The target is U6 snRNA-associated Sm-like protein LSm5.

Target sequence: MSEQTETTTTVLPLEIIDKCIGSQIHVIMSSQDKEFVGKLVGFDDFVNMVLEDVTEYASNGEKVTTRSKMLLNGNHIAMLVPGGAGPQ

Starting minibinder sequence: SFPHDYIIFIGNKNLLKDHKRILKSLAKEIPEEEVSKSEFLKIVEIIGKKKNYDEKSVKLFKRIFERLNIKKISKKYLKELIEQVDKRLQ

Co-folded model of the target and the binder:
């Protein structure tokens, strides 16, 4: 529910993403066949995201690497799965 | 705390339009009752070829649904996804 806006008929993706801050999120990139699973630290209006404790996967599901922190460019994100565990 | 079947479609306007086009085709082709995820993915492949959709777009779309922890997919669920995408395109 919006606190500052009395917009009762609009469902904004940014409101849903905000609820994911501090939680695990699975990010699927629109190009380069990459996926990431990590803790969402924050994001901006363009859905540029900072993740922590990140595991990178190739599109075939293989774990590629890990990083303690990274910035993802919103222009290259295709989909988010809140709480998603990633490739199995 | 979020269910595994919840998807947020991001991306630029062109990508959202591609996803919407595929979702609408699927919503028309899927029976009223639910289908299994494996059957759903076969339908995606068939529709992608039948409609001559871009192979990369079809593969990305299939991968998105492969990642979900859901067992069955309904026409209603697809329509909800279309509504989400439409709000992004406004």
């Amino acid at each position: 529910m919006s606190e500052q806006t009395e917009t009762t008929t609009t469902v904004l993706p940014l409101e849903i993403i905000d609820k994911c801050i501090g939680s695990q999120i699975h990010v699927i990139m629109s190009s380069q066949d990459k996926e990431f699973v990590g803790k969402l630290v924050g994001f901006d209006d363009f859905v540029n995201m900072v993740l922590e404790d990140v595991t990178e996967y190739a599109s075939n599901g293989e774990k590629v690497t890990t990083r303690s922190k990274m910035l993802l460019n919103g222009n290259h994100i295709a989909m988010l799965v809140p709480g998603g565990a990633g490739p199995q | 705390s979020f269910p595994h079947d919840y998807i947020i479609f991001i991306g630029n306007k062109n990508l959202l339009k591609d996803h919407k086009r595929i979702l609408k085709s699927l919503a028309k082709e899927i029976p009223e009752e639910e289908v299994s995820k494996s059957e759903f993915l076969k339908i995606v492949e068939i529709i992608g070829k039948k409609k001559n959709y871009d192979e990369k777009s079809v593969k990305l779309f299939k991968r998105i649904f492969e990642r979900l922890n859901i067992k069955k997919i309904s026409k209603k669920y697809l329509k909800e996804l279309i509504e989400q995408v439409d709000k992004r395109l406004q």

Every structure and every effect on binding described here is computed, not measured.

The first step, L15->Y in helix 1 of the binder, is expected to reduce affinity. Tyrosine rests against the target's A78 as leucine did, but the binder's G11 loses its backbone hydrogen bond to target I77. The larger ring may disturb the neighboring backbone pairing without reaching a new partner. Leucine stays.

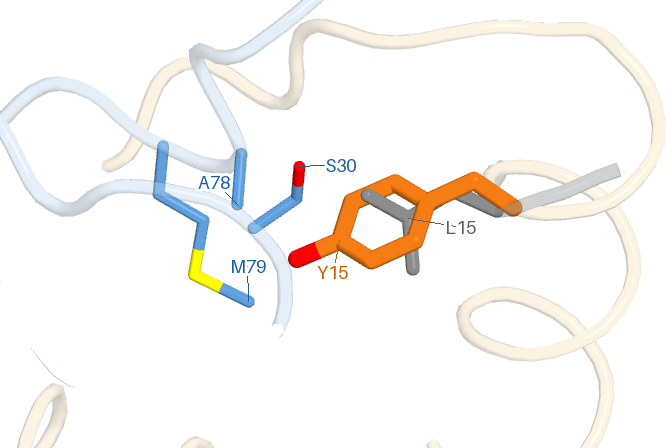
Binder L15->Y, with the old side chain in gray, the new one in orange, and target residues S30, A78 and M79 in blue. Dashes in these pictures mark polar contacts in a single prediction; the text counts only contacts that most of the models share.

Y6->H, in the loop before the binder's first helix, is expected to leave affinity about the same. Tyrosine lies against target I16, whereas histidine only grazes target L80, V81 and P82, and binder F2 leaves target K19. These lost contacts appear to count for little, but with nothing gained, tyrosine is retained.

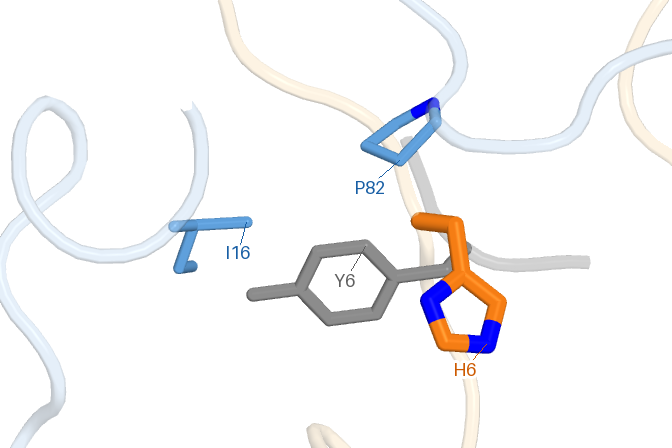
Binder Y6->H beside target I16 and P82.

In the same loop, G11->A is predicted to reduce affinity. Alanine keeps glycine's backbone hydrogen bond to target I77 and adds both packing and a backbone bond with target A78, while binder R63 gains packing against target D33. These gains do not explain the result. Glycine remains.

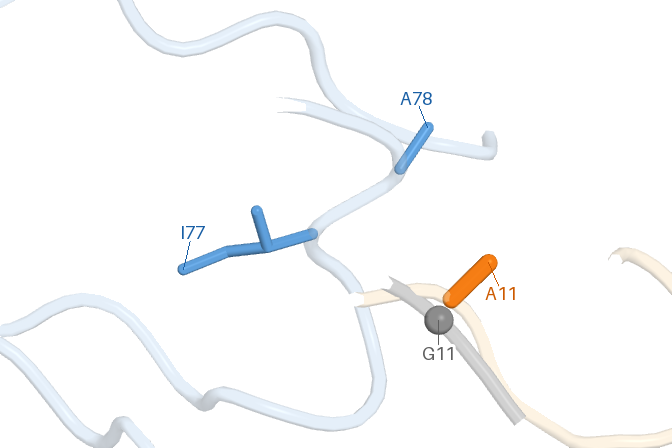
Binder G11->A with target I77 and A78.

The neighboring substitution I10->W leaves predicted affinity essentially unchanged. Both side chains contact target V47 and I77, and the backbone bond to target A78 persists. Tryptophan gives up target L80 but reaches target F46, packing against it and hydrogen bonding to its backbone. The exchange seems to be even, and the starting sequence is still the best design so far.

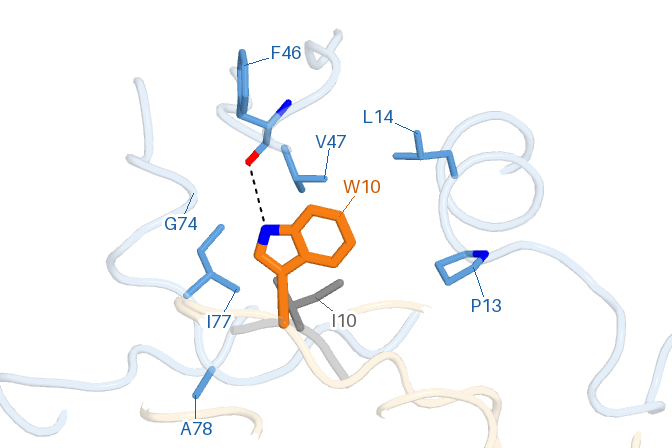
Binder I10->W among target residues including F46, V47, I77 and A78.

I7->P, also in this loop, is expected to enhance affinity greatly. Proline touches target M79 just as isoleucine did, and binder F2 loses contact with target K19 and C20, so added packing is an unlikely cause. Proline's ring restricts the backbone, and it may hold the adjacent binder I8 in a shape suited to its backbone bond with target L80. The substitution is carried forward.

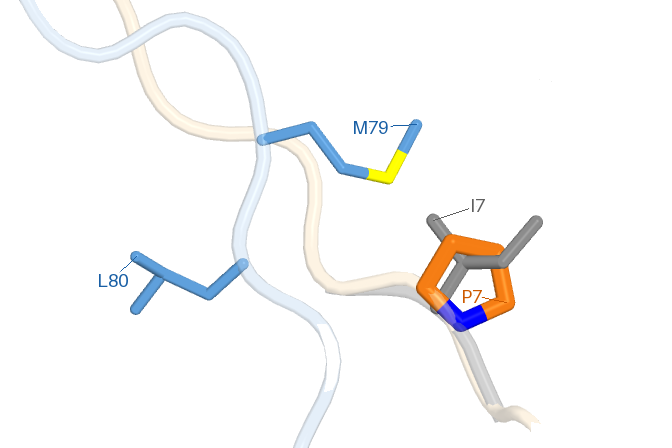
Binder I7->P next to target M79 and L80.

In binder helix 3, R67->K is expected to reduce affinity sharply. Lysine preserves the salt bridge to target E35 and the packing against target H26 and I28, but loses arginine's contact with target P87 and its hydrogen bond to the target's S59 backbone. New packing between binder I8 and target L80 does not compensate. Positive charge alone seems insufficient where arginine's longer reach and broad guanidinium group can serve several partners. Arginine is kept.

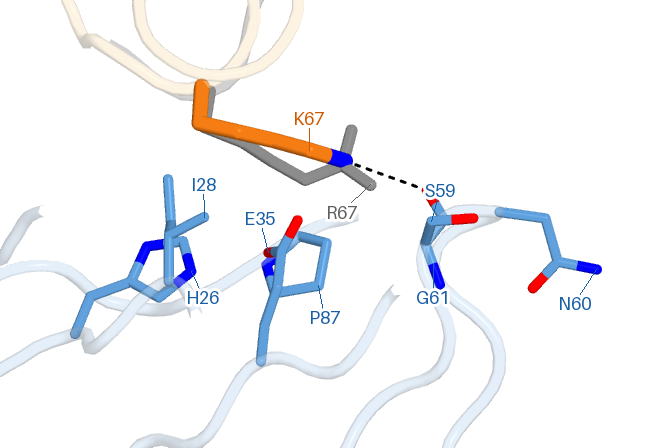
Binder R67->K with target H26, I28, E35, S59 and P87.

The next step combines K59->T, L60->A and I64->L in helix 3, and is predicted to reduce affinity greatly. Binder position 59 has no stable target contact in either form. At position 60, light contacts with target I28, M29, S30 and A78 give way to a light contact with M79, while position 64 still meets target I28 and M79.

Elsewhere, the binder's P7, G11 and R67 lose, respectively, packing with target M79 and hydrogen bonds to the backbones of target I77 and S59. Binder F2 regains target K19 and C20, and binder H19 reaches target M79. The binder may have shifted on the surface, but no single substitution can be blamed. None is kept.

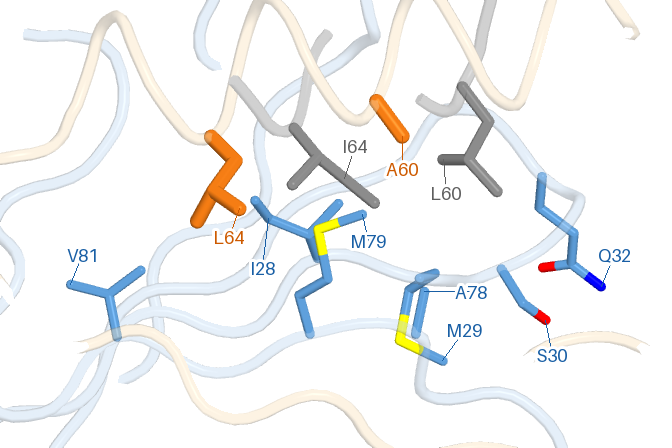
Binder I64->L and L60->A near target I28, M29, S30, A78 and M79.

Back in the loop, P7->A brings a large predicted reduction in affinity. Alanine still contacts target M79, so the contacts offer no explanation. Since both a smaller and a larger side chain fare worse than proline, backbone restraint is a more plausible cause than size. Proline stays.

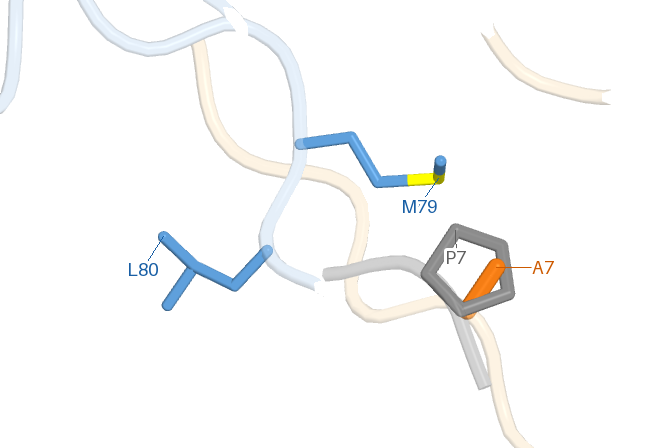
Binder P7->A next to target M79 and L80.

R63->K, in helix 3, is expected to reduce affinity substantially. In the best design so far, this arginine forms a salt bridge with target E35 and lies against target S59. Lysine pairs with both D33 and E35 of the target but leaves S59, and binder R67 loses its hydrogen bond to that serine too. Although binder F2 recovers target K19 and C20, the arrangement around the serine seems to matter more than these contacts or the added ion pair. Lysine is not adopted.

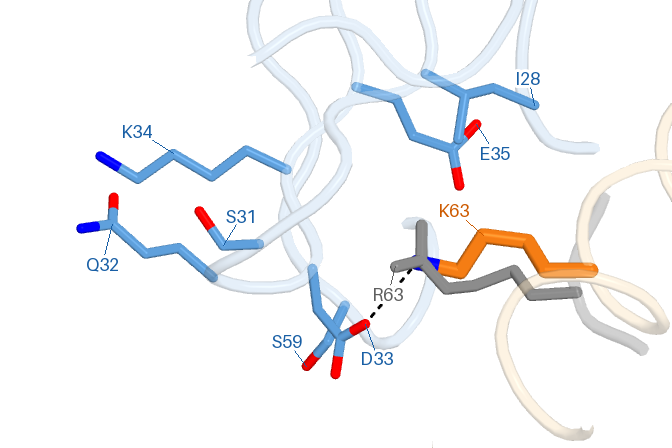
Binder R63->K among target residues including D33, E35 and S59.

Together, F2->P near the binder's N terminus, I64->M in helix 3 and Q84->N in helix 4 are expected to enhance affinity. Position 2 has no lasting target contact just before or after this step. Methionine covers target I28 and M79 as isoleucine did, asparagine settles against target P13 where glutamine only brushed it, and binder L60 gains packing with target S30. A closer fit may account for the gain, though the credit cannot be divided. All three are carried forward.

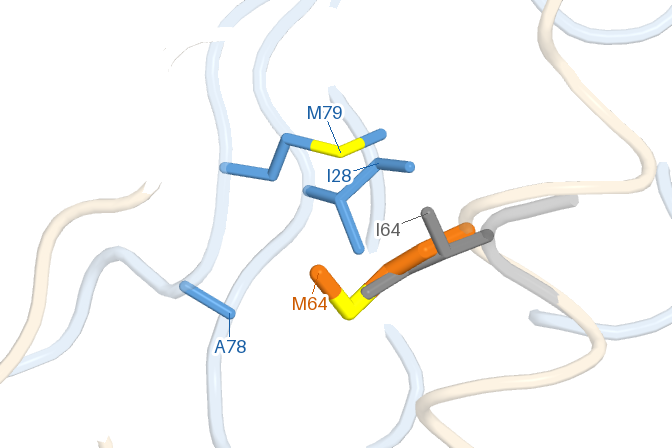
Binder I64->M facing target I28, A78 and M79.

N12->P, in the loop leading into helix 1, is predicted to enhance affinity. Asparagine had no stable partner on the target, while proline lightly touches target S30, N75 and I77. Binder L15 also moves from target A78 to S30. With such light direct contact, the benefit may come from stiffening the chain just after the backbone bonds of binder I10 and G11. This proline joins the best design so far.

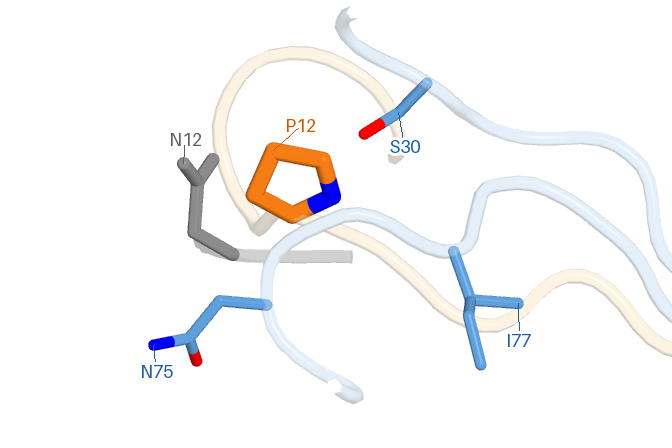
Binder N12->P near target S30, N75 and I77.

In helix 4, N84->I is expected to reduce affinity strongly. By now asparagine only grazes target P13, and isoleucine does the same. Binder K87, however, loses a hydrogen bond to the backbone of target V11, while binder H4 and L15 gain contact with target G83 and A78, respectively. The cost may be indirect, arising from how helix 4 sits against the target. Asparagine remains.

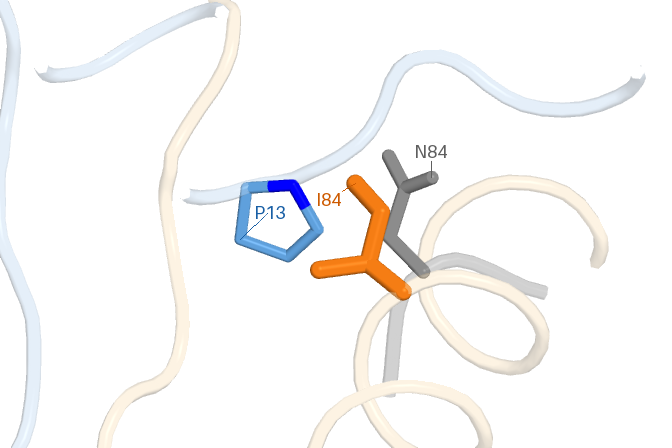
Binder N84->I beside target P13.

With R63->N in helix 3, predicted affinity falls steeply. Arginine at this stage forms salt bridges with target D33 and E35 and contacts target S59. The short, neutral asparagine loses all of these and merely skims target Q32, which binder L60 now also contacts. It probably lacks both the reach and the charge for this acidic patch, and it is discarded.

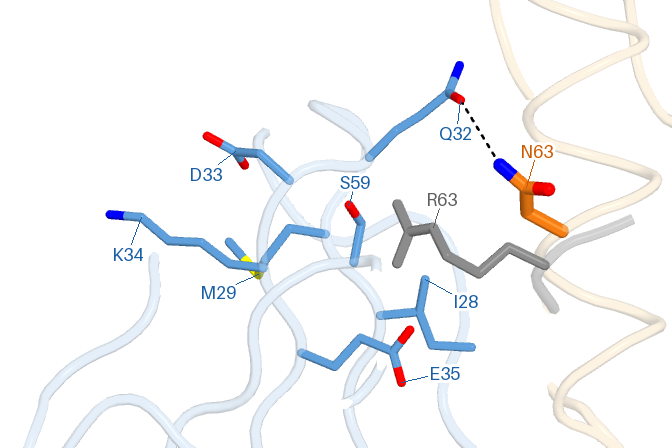
Binder R63->N with target Q32, D33, E35 and S59.

A step combining I8->W in the first loop, M64->V in helix 3 and L68->M just beyond that helix is expected to reduce affinity greatly. Tryptophan keeps the backbone bond to target L80 and contact with target I16 and P82, but loses target P13 and I17. Valine still meets target I28 and M79, whereas methionine at position 68 loses leucine's contact with target V81.

Binder R67 also parts from target I28, and binder K87 loses its bond to target V11. New contacts of binder F9 and L15 with target M79 and A78 do not make up for this. Poorer nonpolar fit at several sites is a plausible cause, although the substitutions cannot be judged separately. All are dropped.

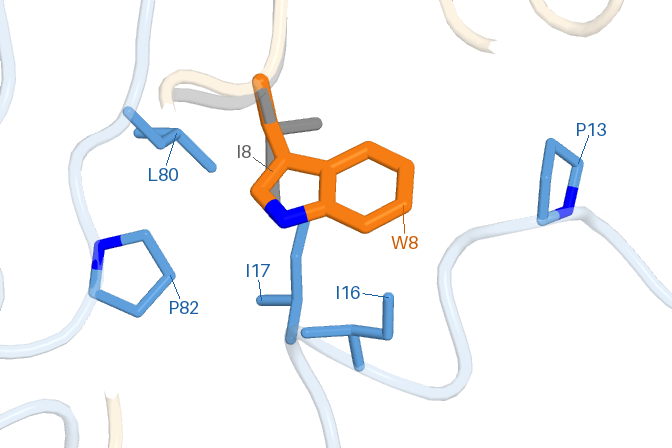
Binder I8->W among target P13, I16, I17, L80 and P82.

R63->L in helix 3 is expected to reduce affinity. Leucine gives up the salt bridges to target D33 and E35 and the contact with target S59, making only glancing contact with target I28, Q32 and E35. Binder K56 and L60 engage target Q32, and binder K87 trades its bond to target V11 for packing with target L12. These gains may soften the penalty, which is smaller than with lysine or asparagine, but arginine stays.

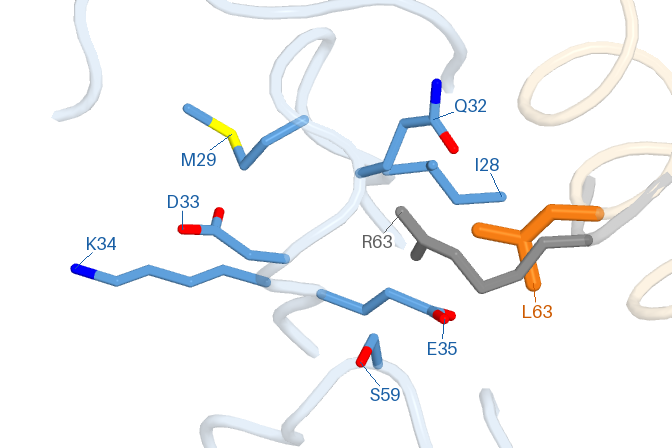
Binder R63->L with target I28, Q32, D33, E35 and S59.

One position along, M64->W is predicted to reduce affinity severely. Tryptophan retains target I28 and M79 and adds target A78, and binder K87 gains target L12, but binder R67 loses its packing against target I28. The bulky indole may crowd that arginine, which lies one helical turn away. Methionine is retained.

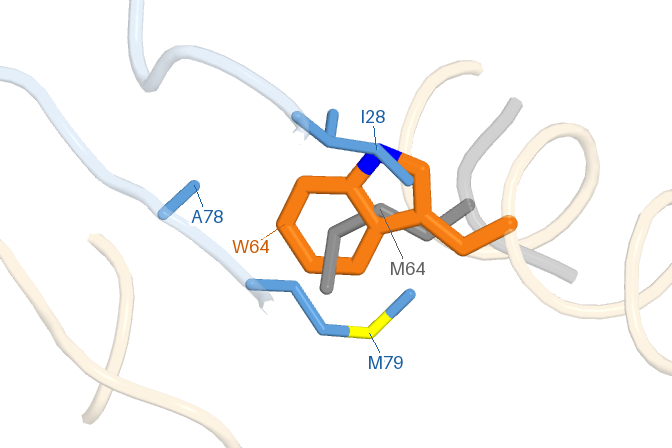
Binder M64->W facing target I28, A78 and M79.

P7->I restores the starting loop residue and is expected to reduce affinity greatly. Contact with target M79 persists, and binder L15 regains target A78. Proline's advantage thus holds in the altered design, again pointing to backbone shape rather than a particular contact. The reversal is not kept.

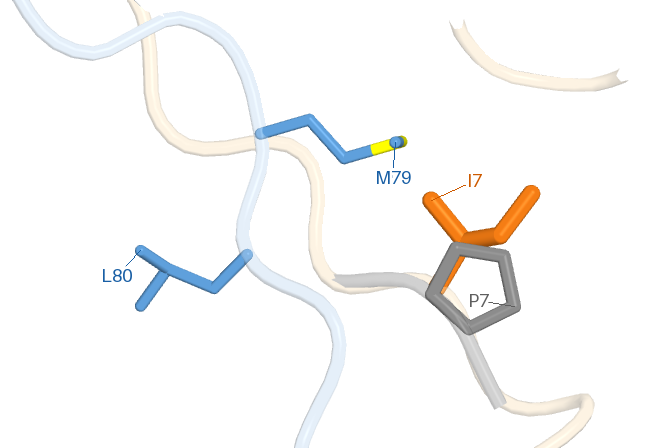
Binder P7->I next to target M79 and L80.

Made together, I10->W and G11->V in the loop and R63->Y in helix 3 are expected to reduce affinity sharply. Tryptophan loses target L80, this time without reaching target F46. Valine exchanges glycine's backbone bond to target I77 for a bond and packing with target A78. Tyrosine contacts target I28 and Q32 and hydrogen bonds to target E35, but the salt bridges are gone.

Packing also shifts elsewhere: binder I8, L15 and M64 leave target P13, S30 and I28, while binder F9, L60 and M64 gain target M79, Q32 and A78. Earlier single substitutions make positions 11 and 63 the likelier sources of the loss, though this step isolates neither. None of the three is carried forward.

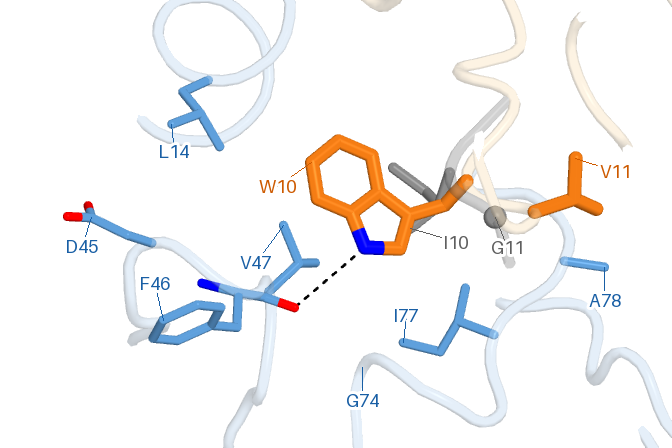
Binder I10->W and G11->V near target F46, V47, I77 and A78.

The best design overall carries F2->P, I7->P, N12->P, I64->M and Q84->N, which together are expected to enhance affinity greatly over the start. Its interface is predicted with confidence.

Final sequence: SPPHDYPIFIGPKNLLKDHKRILKSLAKEIPEEEVSKSEFLKIVEIIGKKKNYDEKSVKLFKRMFERLNIKKISKKYLKELIENVDKRLQ

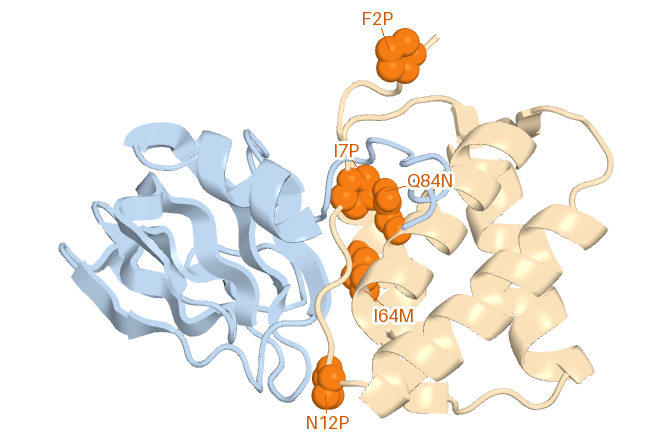
The whole final complex, with the target in pale blue, the binder in pale orange, and side chains that differ from the start as orange spheres.

Against LSm5, the predictions favor a binder loop that pairs its backbone with the target's, through binder I8, I10 and G11 bonded to target L80, A78 and I77. Isoleucine suits position 8, where it covers the target's nonpolar P13, I16, I17 and P82. Position 10 accepts isoleucine or tryptophan, and position 11 does best as glycine. Prolines flanking this segment are favored at position 12 and especially at position 7, probably because they restrain its shape.

On helix 3, the predictions favor arginine at both 63 and 67, facing target D33, E35 and S59, with a medium-sized nonpolar side chain such as methionine at 64 over target I28 and M79. On helix 4, asparagine is preferred to isoleucine at 84, with binder K87 bonded to the backbone of target V11. The changes to avoid are replacing either arginine, even with lysine, removing the proline at 7, and adding bulk at 11, 15 or 64. Additional contacts alone are a poor guide to predicted affinity on this surface, and they often come at the expense of the backbone pairing or the arginines' interactions.